# Review of a minibinder against a Vibrio Aha1-like domain

A lone phenylalanine stood out among the mostly charged and polar residues of this site. The target was the Activator of Hsp90 ATPase homologue 1/2-like C-terminal domain-containing protein from Vibrio, and the 85-residue binder met it mainly through its second and third helices.

Target sequence: MSAQRGYAALKLQREFRTDGKTLFEAWTQSTMLSRWFGPQEHDVLTASINAVQGGQYKIVLRSPEGGEISHFGEYVVVDPHVHLVFTWVLANQDCGGCADQDTSTLVTLRFEQLDSKLTRLTLLHEKLPDQKAYERHKFGWSSSLDSLEDILQSISQ

Starting binder: GIAEFRYDRPVSPARFRELFREAVREAEEAVRELARRDPREAARKQPLFDFLIGEVEANAGDPAESGRALGSLITIILRLREALA

Predicted structure:
């Protein structure tokens, strides 16, 4: 895939009060991911995750107005506790999973453990096709990561 | 009122704008009340409302998209009002 196509790369960086293994597992274990994934006020209806190179994932969300949003793709890199790269097919929100592989985008996660209970996540989302997709994903990822922070704090209590 | 809106049921453009204006007013009032009780949560809700208001406006030429955004906005307002009651 060409790294030079798309509107602009989206980059987010957050620090979480947990170790790298736990943070990585929050992204790769369906039971953990189901507790936080998606923007505020969205619910995970199903999550199927096979986090190995060439494995596939599909996550279905219920949006607040009652619609369904499907996110799916394929793992390109799975380096435990350090590095995760997966494709992210842009969903037509009305279509409920009728996505075109030609519109695949790319998400890169890097996990840097700064100490025993502090890990930095860098999220890079490339190949987003336009400003609308960029702004939606900037908001959606930011909101999702807030939820991830909340659930990780709840576990560490 | 806004409670009867459903994103998958058609309404006239004039009715849509009326509902949107009311939803914006109700979101502002709800966030102000939330801010008095829980400023940290209000700081999280404000960007959510701002984003959805922008989505309704940015998609004015696409009734399906603007309808979904308005439906989300209204649903979240009603949830917040119930929690504050």
């Amino acid at each position: 895939m060409s790294a030079q196509r798309g509107y602009a790369a989206l980059k987010l960086q957050r620090e979480f009060r947990t170790d790298g293994k736990t943070l990585f597992e929050a992204w790769t274990q369906s039971t953990m991911l189901s507790r936080w994934f998606g923007p505020q006020e969205h619910d995970v209806l199903t999550a199927s995750i096979n986090a190995v190179q060439g494995g596939q994932y599909k996550i279905v969300l219920r949006s607040p107005e009652g619609g369904e949003i499907s996110h799916f793709g394929e793992y390109v890199v799975v380096d435990p506790h350090v590095h995760l790269v997966f494709t992210w097919v842009l969903a037509n929100q009305d279509c409920g999973g009728c996505a075109d592989q030609d519109t695949s985008t790319l998400v890169t996660l890097r996990f840097e453990q700064l100490d025993s209970k502090l890990t930095r996540l860098t999220l890079l989302h490339e190949k987003l096709p336009d400003q609308k997709a960029y702004e939606r994903h900037k908001f959606g990822w930011s909101s999702s990561l807030d939820s991830l922070e909340d659930i990780l704090q709840s576990i560490s209590q | 009122g806004i409670a009867e809106f459903r994103y998958d049921r058609p309404v006239s453009p004039a009715r849509f704008r009326e509902l949107f204006r009311e939803a914006v007013r109700e979101a502002e009032e709800a966030v102000r009340e939330l801010a008095r009780r829980d400023p940290r949560e209000a700081a999280r809700k404000q960007p959510l409302f701002d984003f959805l208001i922008g989505e309704v406006e940015a998609n004015a030429g696409d009734p399906a998209e603007s309808g979904r955004a308005l439906g989300s906005l209204i649903t979240i307002i009603l949830r917040l009002r119930e929690a504050l009651a």

All structures and outcomes here came from computed models, and none was measured. Each variant was made from the parent, meaning the best design up to that point, and compared with it. Changes always refer to the binder; both chains had an E41 and an E65.

1. Y7Q+E55Y+R79N altered a loop tyrosine lying against target E65, a helix 2 glutamate paired with target R136, and a helix 3 arginine holding target E41. With these swapped in, the binder ended up far weaker in the prediction, with no reliable placement. Lost charge pairing was a plausible cause, though no change was isolated.

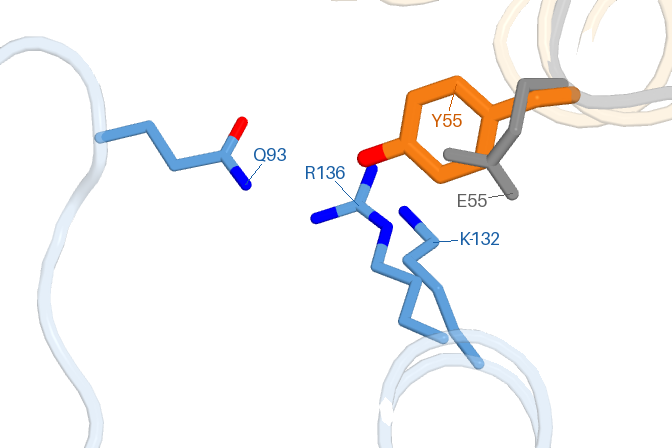
E55Y laid onto the parent's pose near target Q93, K132 and R136, with the old side chain gray, the new one orange and target residues blue. Dashes in these pictures mark polar contacts in a single prediction; the text counts only contacts that most of the models share.

2. F51L+E65R+T75I replaced a ring resting on target R136 and F139, a glutamate paired with R136, and a threonine against target P64. The modelled interface was plausibly far less stable. No dependable pose emerged, so reduced packing and repulsion from R136 remained only possible explanations.

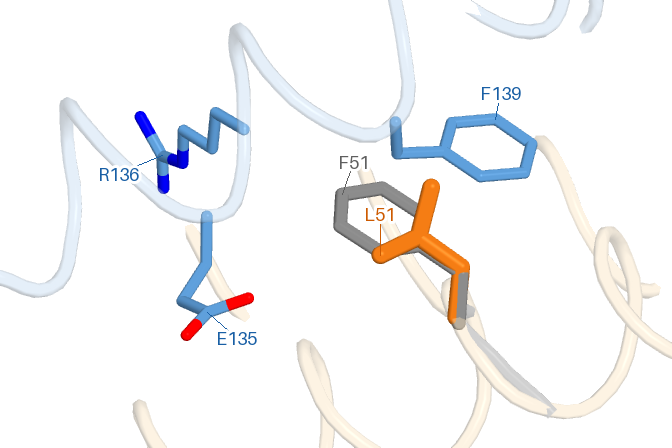
F51L overlaid on the parent's pose, with target E135, R136 and F139.

3. Y7K+I76K put lysines where the tyrosine had touched target E65 and the helix 3 isoleucine had touched target E41 and P64. The pair was expected to weaken binding greatly. The binder could not be placed with confidence; a charge crowded against the proline may have outweighed any attraction to the nearby glutamates.

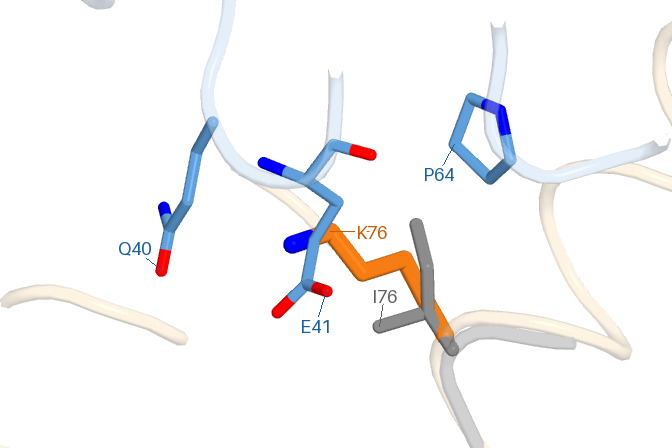
I76K overlaid on the parent's pose, with target Q40, E41 and P64.

4. R44K+T75V changed a helix 2 arginine that lay against target D146 and paired with D150, along with the threonine on target P64. The variant's predicted affinity increased, and it became the parent. K44 kept only the D150 salt bridge, while V75 stayed on P64. Valine might suit the nonpolar proline ring, but the contacts did not explain the gain.

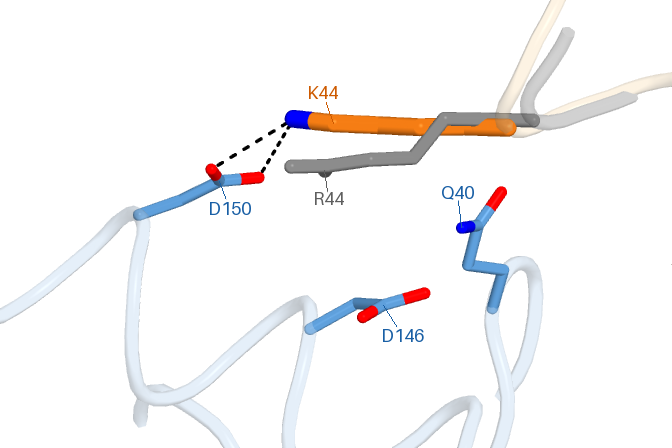
R44K beside target Q40, D146 and D150.

5. P47R replaced a helix 2 proline that only grazed target F139. The swap gave a much stronger predicted binder and was carried forward. R47 formed a salt bridge with target D146, while binder K44 came against D146 and binder N59 gained a hydrogen bond to target K132. The new charge pair probably helped, and removing a proline may also have steadied the helix.

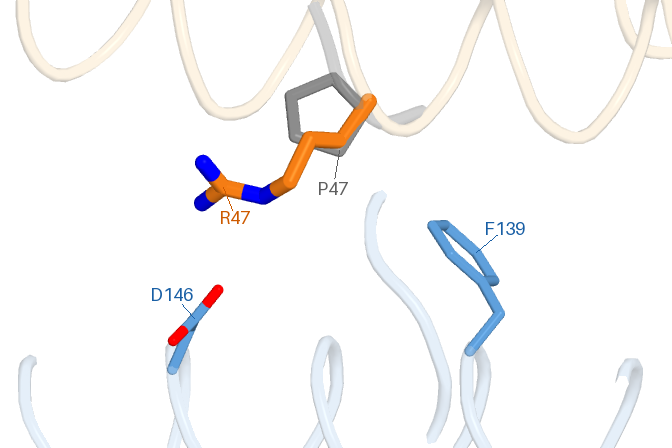
P47R beside target F139 and D146.

6. F51Y added a hydroxyl to the helix 2 ring lying on target R136 and F139. The modelled interface was plausibly as stable as before, and the parent stayed. Tyrosine touched the same residues, suggesting that the ring did the work and the hydroxyl added little.

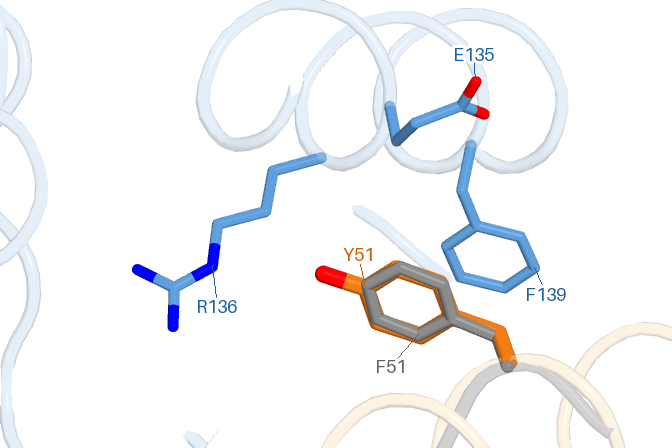
F51Y beside target E135, R136 and F139.

7. R79N shortened the residue that made both a salt bridge to target E41 and a hydrogen bond to its backbone. The change was expected to weaken binding and was dropped. N79 made no lasting target contact, presumably because asparagine lacked the reach and charge of arginine.

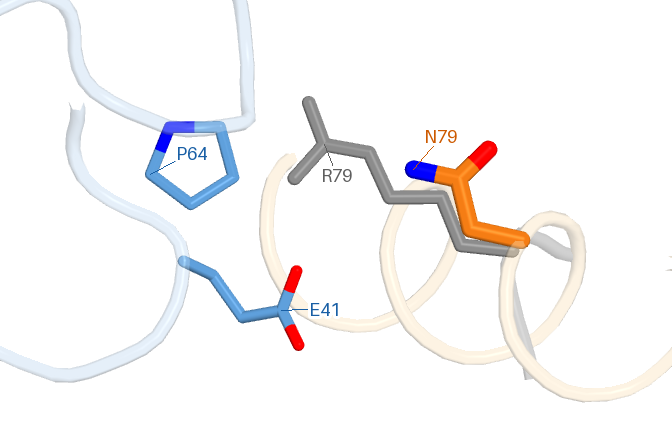
R79N beside target E41 and P64.

8. Y7S+F51W+R79H changed the tyrosine on target E65, the ring on target R136 and F139, and the arginine on target E41. Computed affinity decreased, and the parent stood. S7 hydrogen-bonded to target E65 and W51 extended its packing to target E135, but H79 had no steady partner. Hydrogen bonds from binder N59 to target K132 and binder S72 to target E65 also disappeared. Given variant 7, losing the arginine could have accounted for the decline.

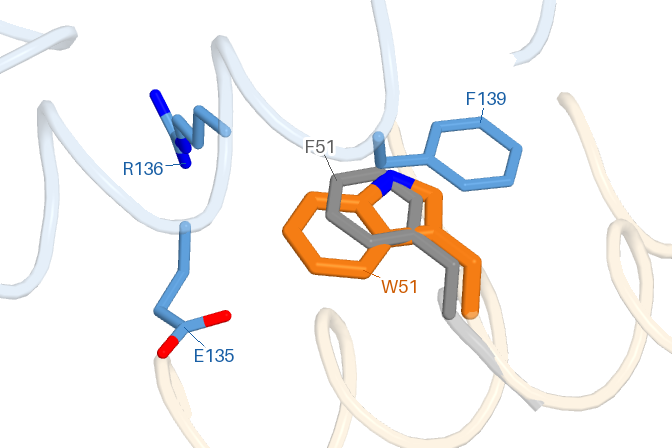
F51W beside target E135, R136 and F139.

9. K45T+N59Y, both in helix 2, replaced a lysine paired with target E41 and an asparagine hydrogen-bonded to target K132. The design was predicted to bind much like the parent and was not kept. T45 hydrogen-bonded to target Q40, and Y59 leaned on K132. Binder E65 gained a salt bridge to K132, while binder R68 left target E65. The gains and losses may have cancelled.

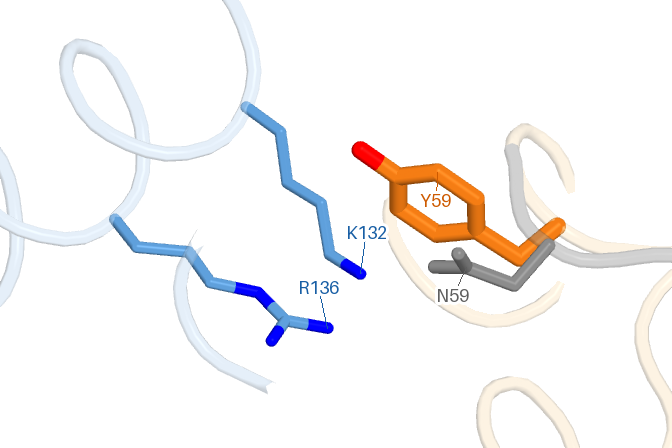
N59Y beside target K132 and R136.

10. L48K put a charge in place of the helix 2 leucine that sat against target F139. The modelled interface was plausibly far less stable. K48 still touched F139 and hydrogen-bonded to the backbone of target Q40, but binder R40 lost its salt bridge to target D150, and binder K44 and R47 lost their contacts with target D146. Accommodating a charge at this nonpolar spot may have shifted the helix off the acidic patch.

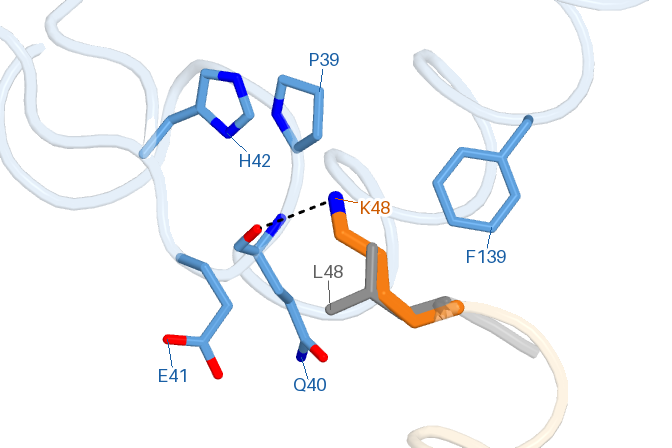
L48K among target P39, Q40, E41, H42 and F139.

11. K44R+A58S+I76V changed the lysine on target D146 and D150, a helix 2 alanine with no regular target contact, and the isoleucine on target E41 and P64. Predicted affinity increased, and all three changes passed into the parent. R44 formed salt bridges with target D146, E149 and D150 and hydrogen-bonded to the D146 backbone. S58 remained without a partner, and V76 kept the isoleucine's contacts. Binder E41 and K45 engaged target Q40, binder L48 reached target E41, and binder E41 no longer sat near the like charge of D150. Arginine's broad charged group was a likely contributor, but it was not tested alone.

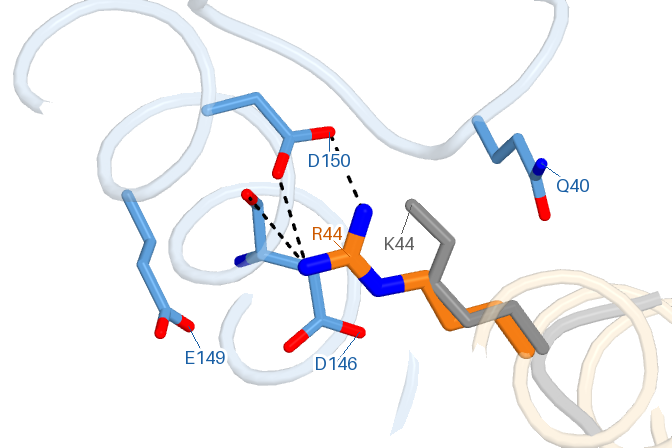
K44R beside target Q40, D146, E149 and D150.

12. R68Y+R79N replaced two helix 3 arginines, the first lying against target E65 and the second holding target E41. Together they were expected to weaken binding sharply. Y68 kept its packing and added hydrogen bonds to target S63 and E65, but N79 only brushed target E41, and binder S72 came off target P64. The new bonds apparently could not offset these losses. The fall exceeded that for R79N alone, although the parent also differed.

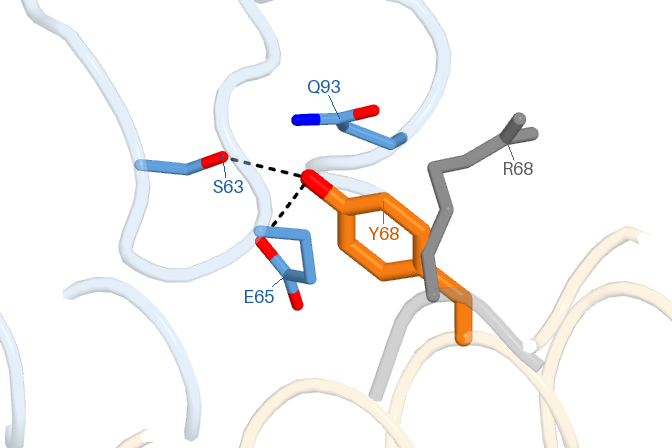
R68Y beside target S63, E65 and Q93.

13. E55A trimmed the glutamate that lay along target R136 and formed a salt bridge with it. This one swap left a far weaker predicted binder. A55 scarcely reached R136, and binder K45 lost its packing against target Q40. The charge pair, with the packing beside it, therefore appeared to be a main anchor.

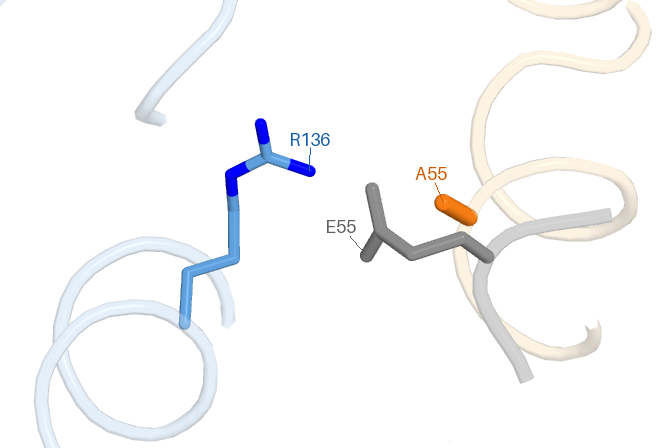
E55A beside target R136.

14. R44V+R47P+V76E replaced two arginines on the acidic patch around target D146 and the valine against target E41 and P64. The computed interface was plausibly much less stable, and no trustworthy pose was found. Lost salt bridges, a proline within the helix and an acid next to target E41 could each have contributed.

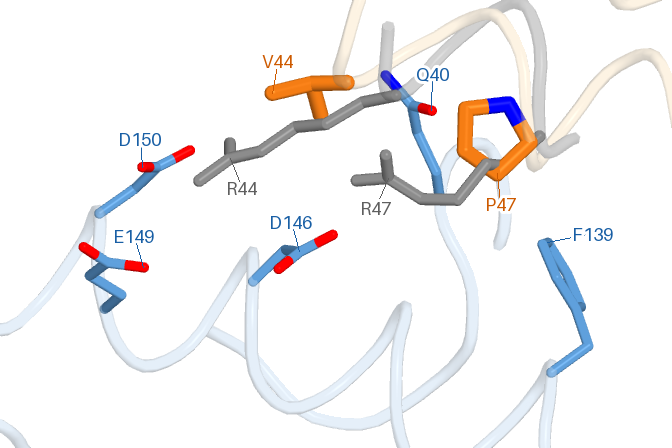
R44V+R47P overlaid on the parent's pose, with target Q40, F139, D146, E149 and D150.

15. E41F+E65Q removed two binder acids, one in helix 2 hydrogen-bonded to target Q40 and one in helix 3 just touching target R136. The variant's predicted affinity decreased. F41 and Q65 made only glancing contact with target Q40 and Q93, respectively. Binder R40 also lost its salt bridge to target D150, and binder K45 came off Q40. That suggested a disturbance around binder position 41, though the two changes were not separated.

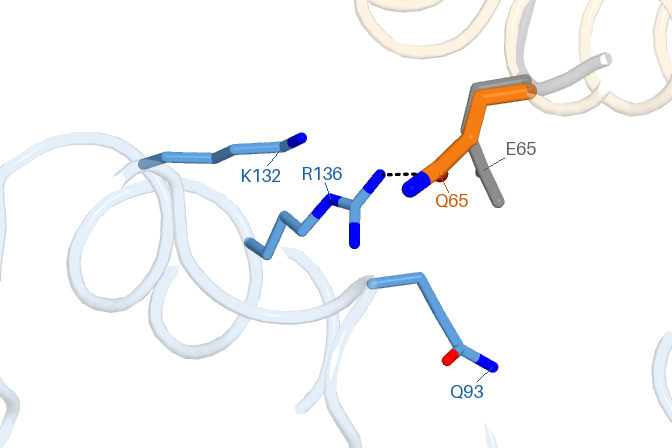
Binder E65Q beside target Q93, K132 and R136.

16. S72M replaced a helix 3 serine that touched target P64 and hydrogen-bonded to target E65. It was expected to leave binding about as it was, and the parent was retained. M72 lay against both residues, so added packing may have compensated for the missing hydrogen bond.

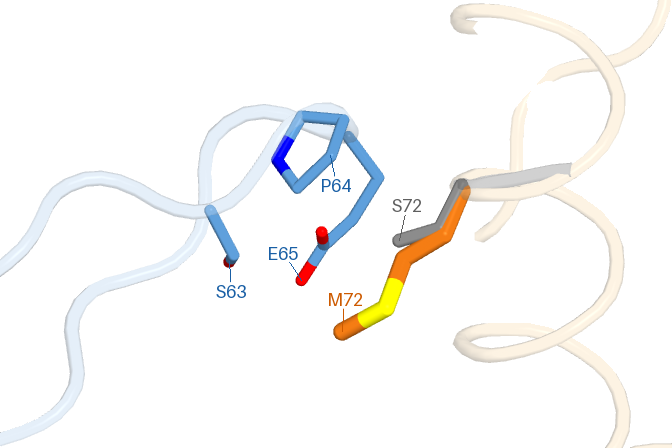
S72M beside target S63, P64 and E65.

17. R47M+E55R+V75M changed the salt-bridge partners of target D146 and R136 and the valine on target P64. With these in place, the modelled binder ended up far weaker and had no reliable pose. Setting an arginine opposite R136 was a likely cause in view of variant 13, but the other changes may have added to the loss.

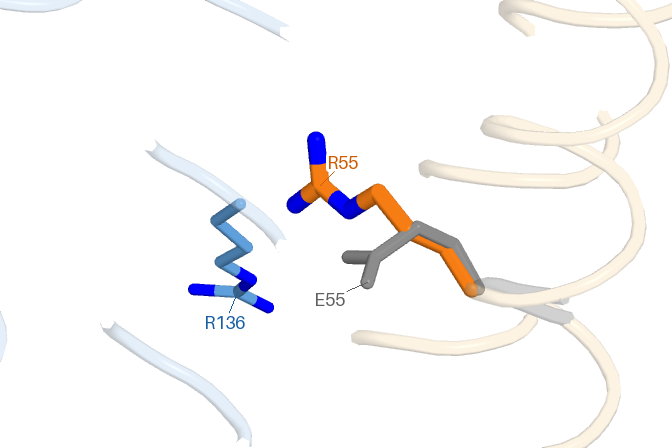
E55R overlaid on the parent's pose, with target R136.

18. V75T put the original threonine in place of the valine resting on target P64. The predicted interface was plausibly as stable as before, so valine stayed. T75 lay on P64 too, suggesting that a small branched shape mattered more than polarity here. This also cautioned against crediting valine for the outcome of variant 4.

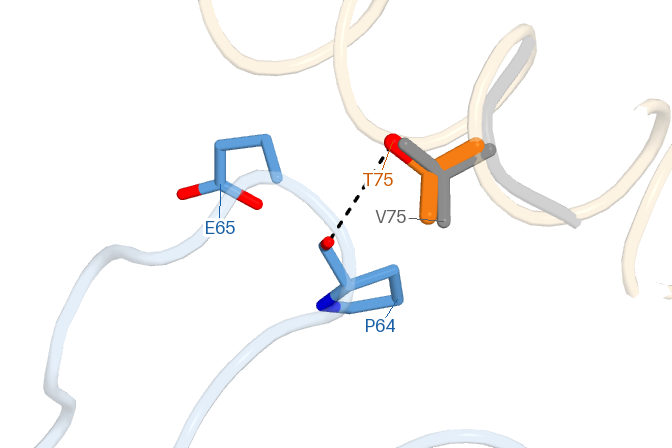
V75T beside target P64 and E65.

The best design overall was variant 11, which differed from the start by P47R+A58S+T75V+I76V, position 44 having returned to arginine. It was predicted to bind far better than the starting design, and its interface was modelled with confidence.

Final binder: GIAEFRYDRPVSPARFRELFREAVREAEEAVRELARRDPREAARKQRLFDFLIGEVESNAGDPAESGRALGSLIVVILRLREALA

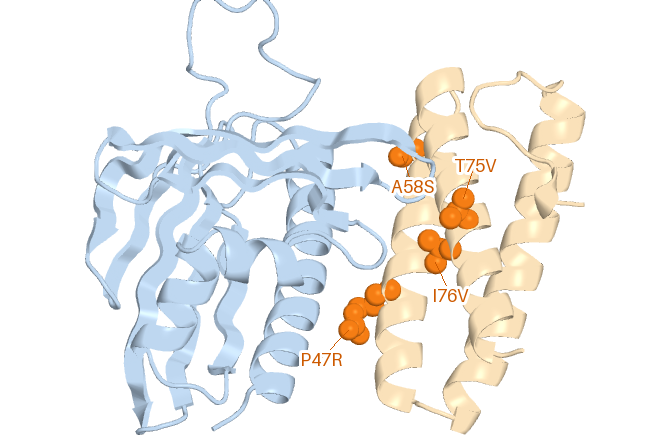
The final complex, with the target pale blue, the binder pale orange and side chains that differ from the start as orange spheres.

The predictions favored long, positive side chains on helix 2 facing target D146, E149 and D150, supplied by binder R40, R44 and R47. P47R was the only gain traced to a single change. They also favored a glutamate at binder position 55 for target R136 and an arginine at 79 for target E41. Replacing either alone lowered predicted binding, sharply so at 55.

Between these charge pairs, the models favored leucine at binder position 48 and an aromatic ring at 51 over target F139, with phenylalanine and tyrosine about equal. Target P64 was suited by compact branched residues: valine or threonine at binder position 75, and valine or isoleucine at 76. Position 72 accepted serine or methionine, and K45T+N59Y was tolerated as a pair.

The predictions argued against lysine at binder position 48, proline at 47, and shorter neutral residues at 55 or 79. Charges at 76 and the loss of binder E41 and E65 also looked unfavorable, though that evidence came only from combined changes. New hydrogen bonds around target E65 did not rescue predicted binding in variants that gave up R79.